# Substitutions in a nanobody against an archaeal molybdopterin synthase sulfur carrier subunit

Target, the molybdopterin synthase sulfur carrier subunit of a Thermoproteota archaeon: MPLVKVKLYMSFREIAGSEEISLYLPDGATVADMLEEISKELPELGRRIEKEDYILMKGGRWPKPHEKLSEGDEFALFPPVGGGSPEVL

Starting binder, a 119-residue nanobody: QVQLVESGGGLVQAGGSLRLSCAASGYTVSDYLNGWYRQAPGKERELVAGIDTGGDSTYYADSVKGRFTISRDNAKNTVYLQMNSLKPEDTAVYYCAAIDVNSFTPAYWGQGTQVTVSS

Structure prediction before any mutation:
């Protein structure tokens, strides 16, 4: 059962009350399965995921839903809004 | 010395198309995640399209999937956003950004280009 970590950013930290979550998933589980498990554990995040109101990154790329999980995989999960102050404007 | 210059915005009828360009200088676009954000009046700035350093993975917000296409020309150090089937709700200031691959936060922003879609 691979162990994966999901680091939370921005308002998702407040919603979850944590800066990260760790998940054990069955062998052969996918990114989509990981997101479904997050939704079960954290229903408020689940509502955002259901609405596609999130960004999920693996390293420097956007992983595909059918991508299989490996032991020690790390992801970043954050909202698509609030990407910094427009102060530079 | 870093500069991102957006162009290609303007006024367009619903159903029309625009192509935005983001010409970068002072850095290499393929060293960053590249994103297009938009901000409508009274709303938060949101990421609508992104492309990774290799050009192999992309992101699209649900509201623009199938209508917008992000692309990159490394020889011209330029990032594009092709916007088709435009709707009034696409009206916003559009910003390109170079996003740091380690922090997932924008390191550099353009000044923005206005897109207005009339019904």
């Amino acid at each position: 059962m691979p162990l994966v970590k999901v680091k939370l950013y921005m308002s998702f930290r407040e919603i979850a009350g944590s800066e990260e979550i760790s998940l054990y998933l069955p062998d052969g589980a996918t990114v989509a399965d990981m997101l479904e498990e997050i939704s079960k554990e954290l229903p408020e995040l689940g509502r955002r995921i259901e609405k596609e109101d999130y960004i999920l990154m693996k390293g420097g790329r956007w992983p595909k839903p059918h991508e299989k999980l490996s032991e020690g995989d790390e992801f970043a999960l954050f909202p698509p809004v609030g990407g910094g102050s427009p102060e530079v404007l | 010395q870093v500069q991102l210059v957006e162009s290609g915005g303007g006024l367009v009828q619903a159903g029309g198309s625009l192509r935005l360009s983001c010409a970068a200088s002072g850095y290499t676009v393929s060293d960053y995640l590249n994103g297009w954000y938009r901000q409508a009046p009274g709303k938060e700035r949101e990421l609508v399209a992104g492309i990774d350093t290799g050009g192999d993975s992309t992101y699209y917000a649900d509201s623009v999937k199938g209508r917008f296409t992000i692309s990159r020309d490394n020889a011209k150090n330029t990032v594009y956003l092709q916007m088709n089937s435009l709707k009034p709700e696409d009206t916003a200031v559009y910003y390109c950004a170079a996003i740091d691959v380690n922090s997932f936060t924008p390191a550099y922003w353009g000044q923005g280009t206005q897109v207005t879609v009339s019904s």

The site comprised target strand residues I55, M57, A76 and F78 and nearby loops, including Y9, E52, the stretch from G59 to W62, and P80 to G82. Residues are numbered sequentially along each chain, without an antibody numbering scheme. All structures and binding outcomes here came from a predictive model, and none was measured.

Each variant was compared with the parent sequence, meaning the best design up to that point. Substitutions always refer to the binder, whose binding loops are CDR1, CDR2 and CDR3.

1. G50F in CDR2 was predicted to be neutral. The glycine had only grazed target W62, whereas the phenylalanine packed against target I55, M57 and W62. The binder shifted, gaining hydrogen bonds from its D52 and T53 to the target backbone, while its L33 lost target W62 and its L47 lost target I55 and P80. Gains and losses apparently cancelled, and the parent sequence was kept.

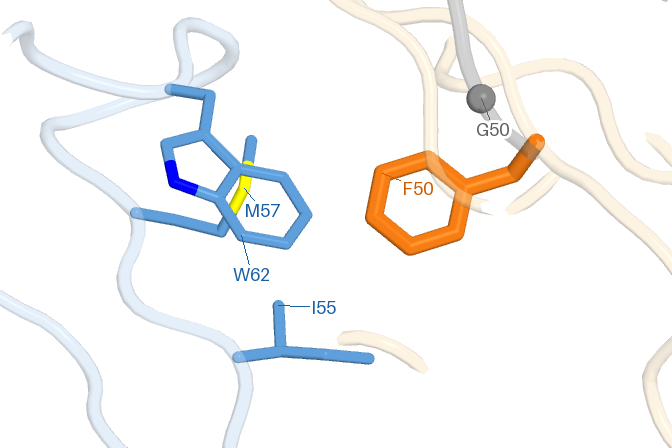
G50F beside target I55, M57 and W62, with the old side chain in gray, the new one in orange and target residues in blue. Here and below, any dashes link polar atoms that lie close in one sampled model; only those that persist from model to model count as bonds in the text.

2. L33K in CDR1 made predicted binding much weaker. The leucine had rested on target M57, G60 and W62, and with lysine the model found no convincing placement for the binder. A charged group was probably costly to bury against this largely nonpolar patch.

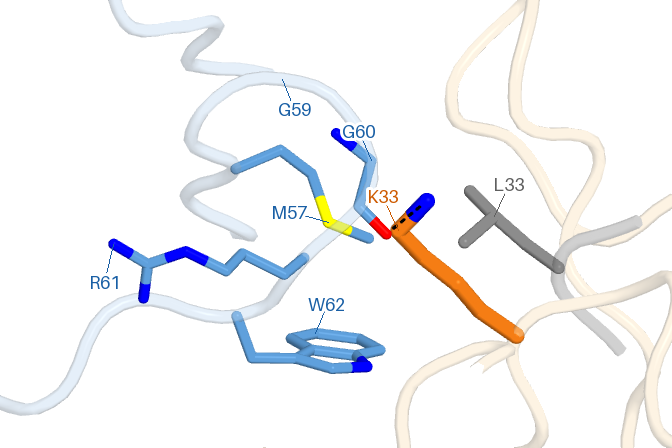
L33K with target M57, G59, G60, R61 and W62.

3. L33Y, Y59Q and V101G together were predicted to be strongly deleterious, and no reliable complex emerged. The substitutions altered the leucine on the target's M57 patch, removed a CDR2 ring from target I55 and W62, and deleted a CDR3 side chain that had brushed target G59. Their individual effects could not be separated.

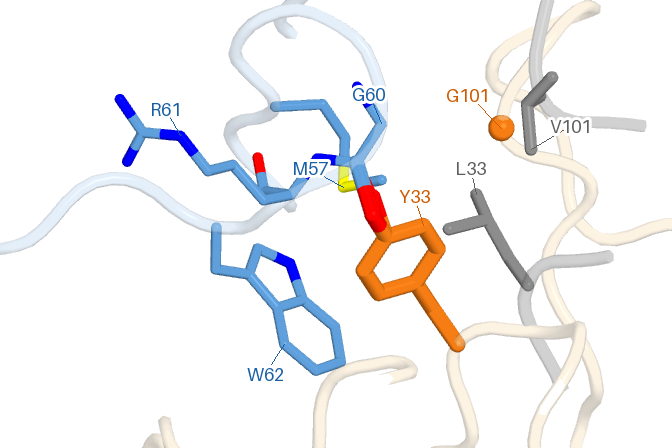
L33Y and V101G with target M57, G60, R61 and W62.

4. With Y59F in CDR2, predicted binding was weaker. The tyrosine had packed on target I55 and W62. Phenylalanine kept the ring, yet the binder's position became uncertain. This suggested a role for the hydroxyl, although the parent's contacts showed no hydrogen bond that would explain it.

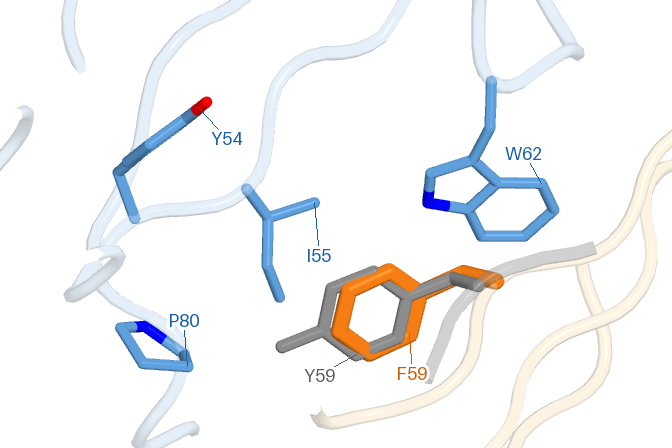
Y59F with target Y54, I55, W62 and P80.

5. The combination of T28N, L33G and S57D gave much weaker predicted binding and no dependable pose. Binder T28 in CDR1 had made no consistent contact, while binder S57 in CDR2 had packed on target W62 and hydrogen-bonded to its backbone. Removing the leucine side chain or placing a charge beside that tryptophan could each have contributed.

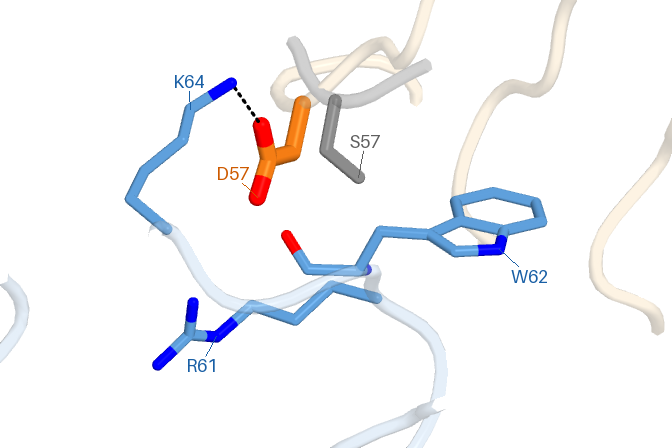
S57D with target R61, W62 and K64.

6. V101L in CDR3 was predicted to be neutral. Valine had skimmed target G59, and leucine merely skimmed target G60 instead. Elsewhere, binder S57 moved from target W62 to R61, binder T105 reached target M10, and binder D52 lost its packing on target R61 and W62. The rearrangement brought no net advantage and was not carried forward.

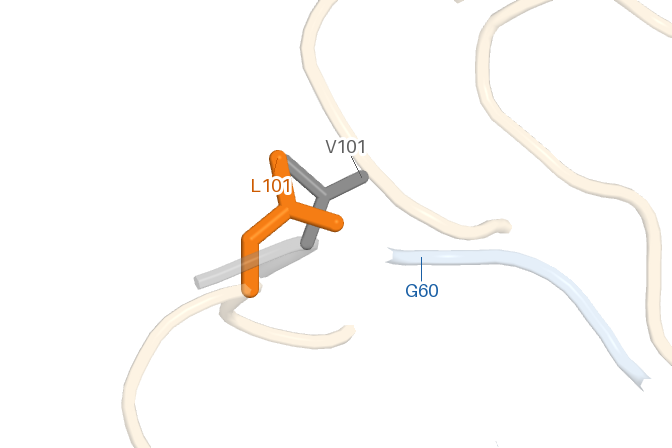
V101L with target G60.

7. G50I, D52Y and Y59I, all in CDR2, were jointly predicted to be highly deleterious. In the parent sequence all three positions had lain against or near target W62, with binder D52 also contacting target R61 and binder Y59 contacting target I55. The variant could not be placed with confidence, perhaps because so much of the surface facing the tryptophan was reshaped at once.

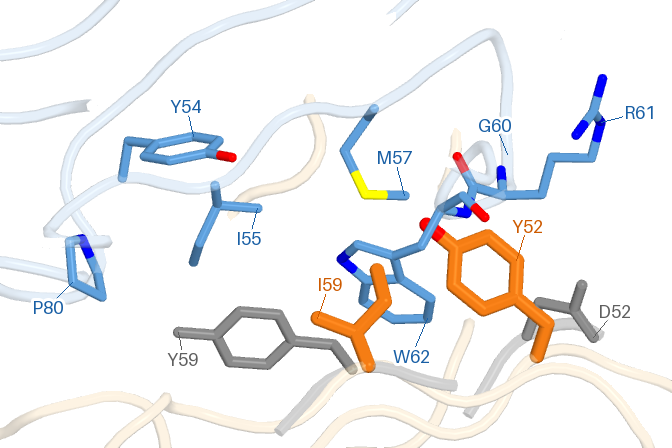
D52Y and Y59I laid onto the earlier design's pose, with target residues including I55, R61, W62 and P80.

8. G50S weakened predicted binding and left the binding mode unresolved. The glycine had made only marginal contact with target W62. Because the far larger phenylalanine had been tolerated, size alone was an unlikely cause. A hydroxyl may have been poorly suited to these nonpolar surroundings.

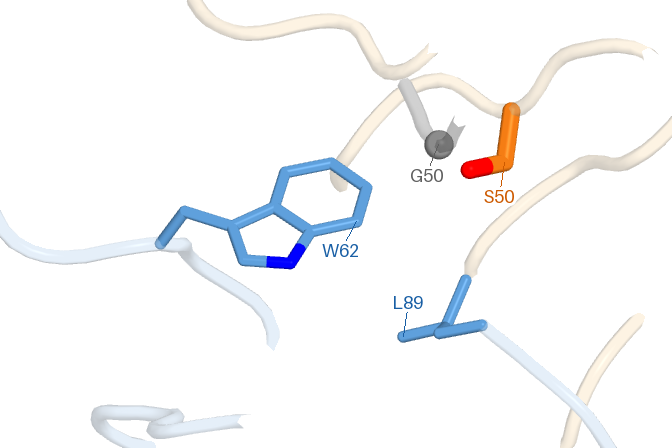
G50S with target W62 and L89.

9. L33A was predicted to be deleterious, with no well-defined complex. Alanine kept the position nonpolar, but its single methyl group probably covered too little of the surface that leucine had occupied on target M57, G60 and W62.

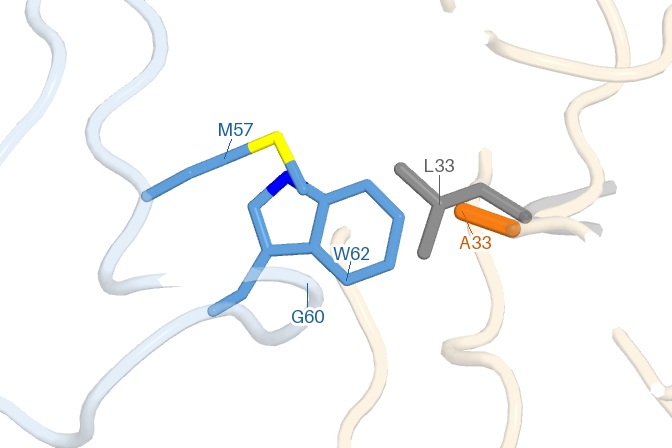
L33A with target M57, G60 and W62.

10. Predicted binding was weaker for D52Q in CDR2. The aspartate had lain against target R61 and W62, and the glutamine variant did not settle into a credible pose. Glutamine is longer and uncharged, so it may have lost both a close fit and an attraction to the arginine.

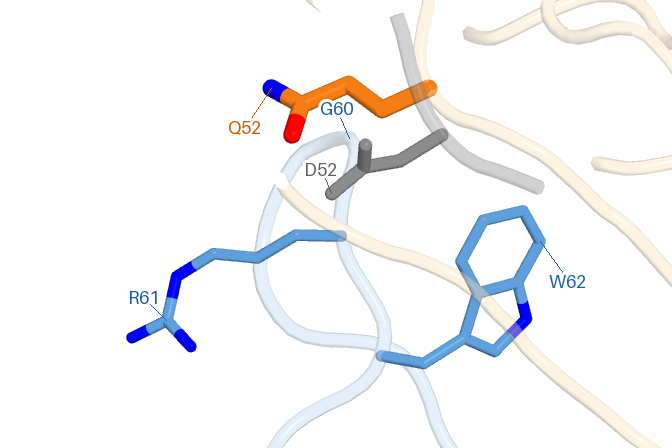
D52Q with target G60, R61 and W62.

11. T105S in CDR3 left predicted binding essentially unchanged. Neither threonine nor serine made lasting contact with the target, so removing a methyl group here presumably mattered little. The parent sequence stayed as it was.

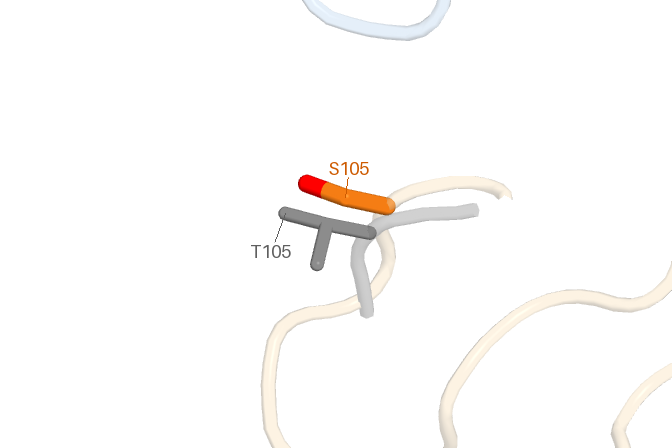
T105S, with no target residue close enough to be drawn.

12. D52K, T58F and F104L in combination were predicted to be severely deleterious, and the model could not position the binder reliably. Lysine reversed the charge next to target R61, and phenylalanine enlarged a CDR2 residue that had scarcely met target W62. Leucine replaced the CDR3 ring that had lain on target M57, G59, A76 and F78. Charge repulsion and lost packing were both plausible, but neither was isolated.

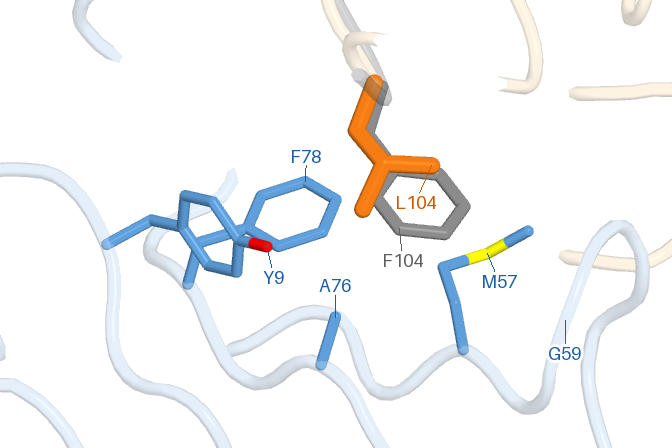
F104L laid onto the earlier design's pose, with target Y9, M57, G59, A76 and F78.

13. I51V in CDR2 was predicted to be neutral. Both side chains made only glancing contact with target W62, so the interface seemed indifferent to this small trim. The starting design remained the parent sequence.

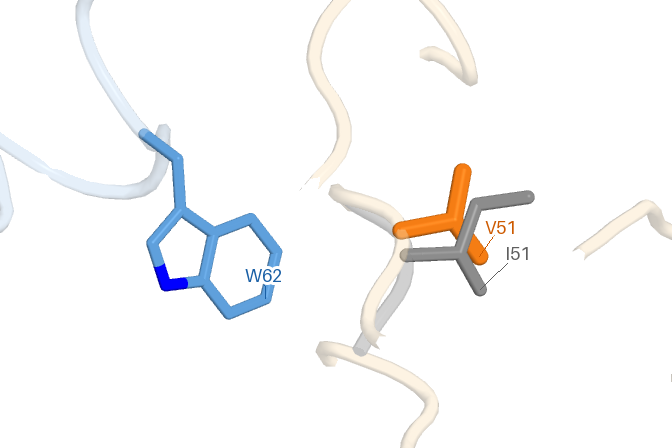
I51V with target W62.

14. L33P was predicted to be beneficial. Proline kept the leucine's packing on target M57, G60 and W62. In addition, binder I99 now packed on target W62, and binder W109 hydrogen-bonded to the backbone of target S85. The compact ring may have offered more nonpolar surface than alanine, without lysine's charge, while also stiffening CDR1. This variant became the parent sequence.

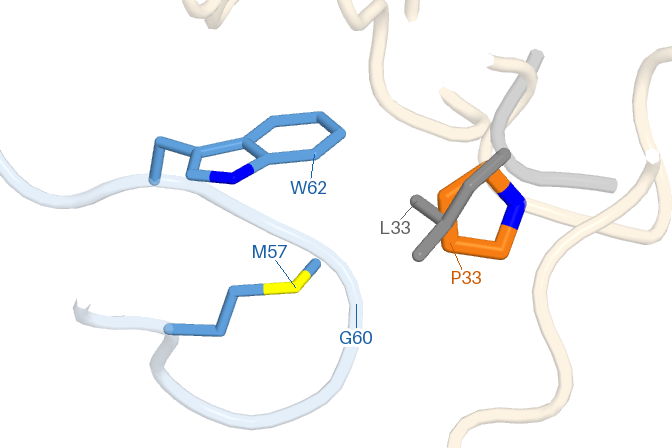
L33P with target M57, G60 and W62.

15. I99E in CDR3 made predicted binding far weaker than that of the new parent sequence. The isoleucine had packed on target W62, and with glutamate no trustworthy pose remained. The likely cost was exchanging a hydrophobic contact for a carboxylate that would have to shed water beside an aromatic ring.

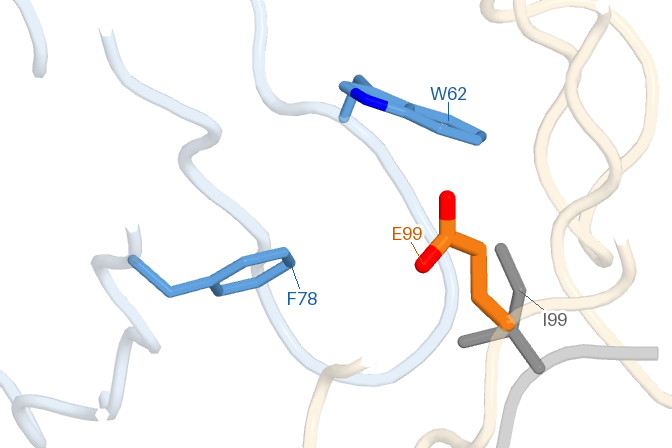
I99E with target W62 and F78.

16. T58Y, N102D and F104Y together gave stronger predicted binding. Binder Y104 retained the phenylalanine's packing on target Y9, M57, A76 and F78, and added packing on target G59 and a hydrogen bond to its backbone. Binder positions 58 and 102 still only grazed target W62 and Y9, respectively, and the bond from binder W109 to target S85 disappeared. The new hydrogen bond was an attractive explanation, but no variant tested F104Y alone. All three substitutions entered the parent sequence.

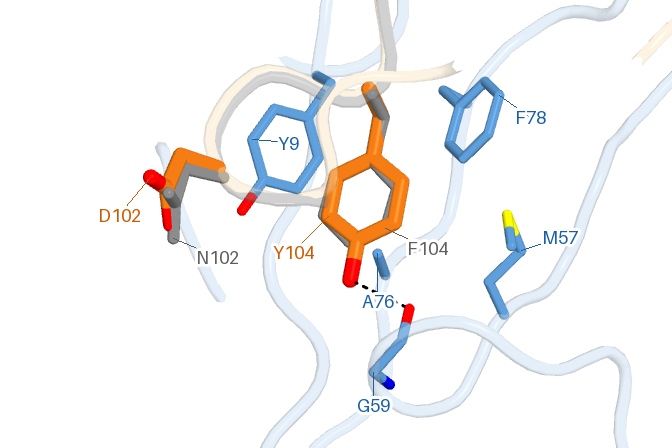
F104Y and N102D with target Y9, M57, G59, A76 and F78.

17. S57V in CDR2 was predicted to be strongly beneficial. Valine gave up the serine's hydrogen bond and packing with target W62, barely reaching that residue, and the binder shifted. Binder D52 now hydrogen-bonded to the backbone of target W62, and binder T53 paired backbone to backbone with target G60. In the framework, binder L47 traded packing on target I55 for P80, while binder R45 and E46 lost contacts with target G82 and V81, respectively. The benefit probably came indirectly, from letting CDR2 settle differently, although G50F had produced similar hydrogen bonds without a net gain. The substitution was kept.

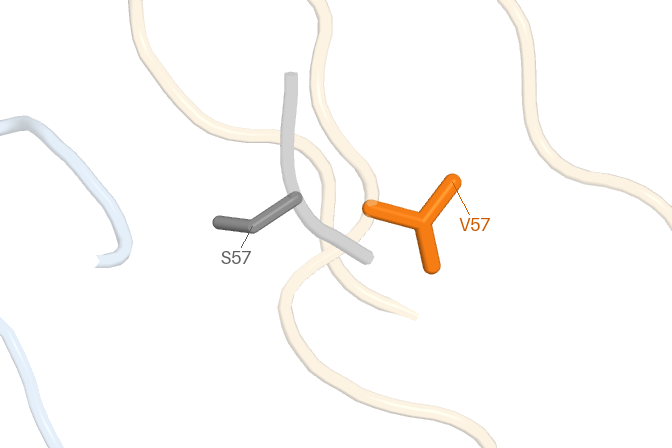
S57V, with the old binder laid onto the new pose and no target residue close enough to be drawn.

The best design carried L33P, S57V, T58Y, N102D and F104Y. Its interface was modelled with confidence, and its predicted binding was much stronger than that of the starting nanobody.

Final sequence: QVQLVESGGGLVQAGGSLRLSCAASGYTVSDYPNGWYRQAPGKERELVAGIDTGGDVYYYADSVKGRFTISRDNAKNTVYLQMNSLKPEDTAVYYCAAIDVDSYTPAYWGQGTQVTVSS

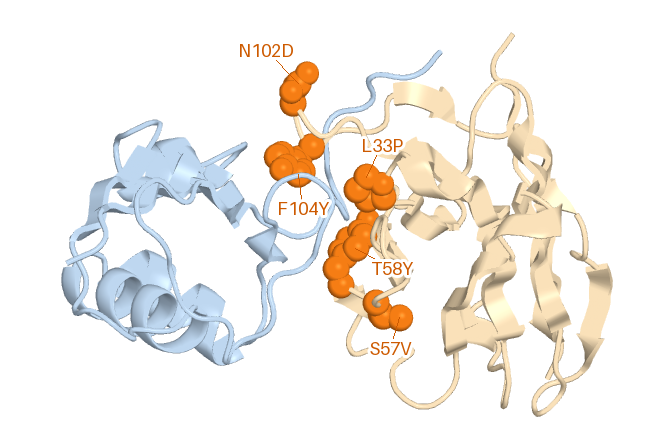
The final complex, with the target in pale blue, the binder in pale orange and side chains that differ from the start as orange spheres.

The predictions favored nonpolar and aromatic cover for the target surface around I55, M57, W62 and F78. In the final model, binder P33 packed on target M57 and G60, binder Y58 on target I55, M57 and W62, and binder Y59 on target I55 and P80. Binder Y104 lay across target Y9, M57, A76 and F78 while bonding to the backbone of G59. Position 33 did best with proline and position 59 preferred tyrosine to phenylalanine, whereas the tyrosines at 58 and 104 were supported only as part of a group.

Around that core, the predictions favored polar partners for the target's exposed backbone and acidic partners for its basic residues. Binder T53 hydrogen-bonded to target G60, and binder D52 to the backbone of target W62. Salt bridges joined binder D52 to target R61, binder D56 to target R61 and K64, and binder K65 to target E52. Binder L47 and its framework neighbors held the target's P80 to G82 stretch. Valine was favored over serine at binder position 57, despite making little contact itself.

The predictions argued against charged residues at binder positions 33 and 99, alanine at 33, serine at 50, and giving up the aspartate at 52 or the tyrosine hydroxyl at 59. Conservative substitutions at the lightly engaged positions 51, 101 and 105 offered no predicted gain.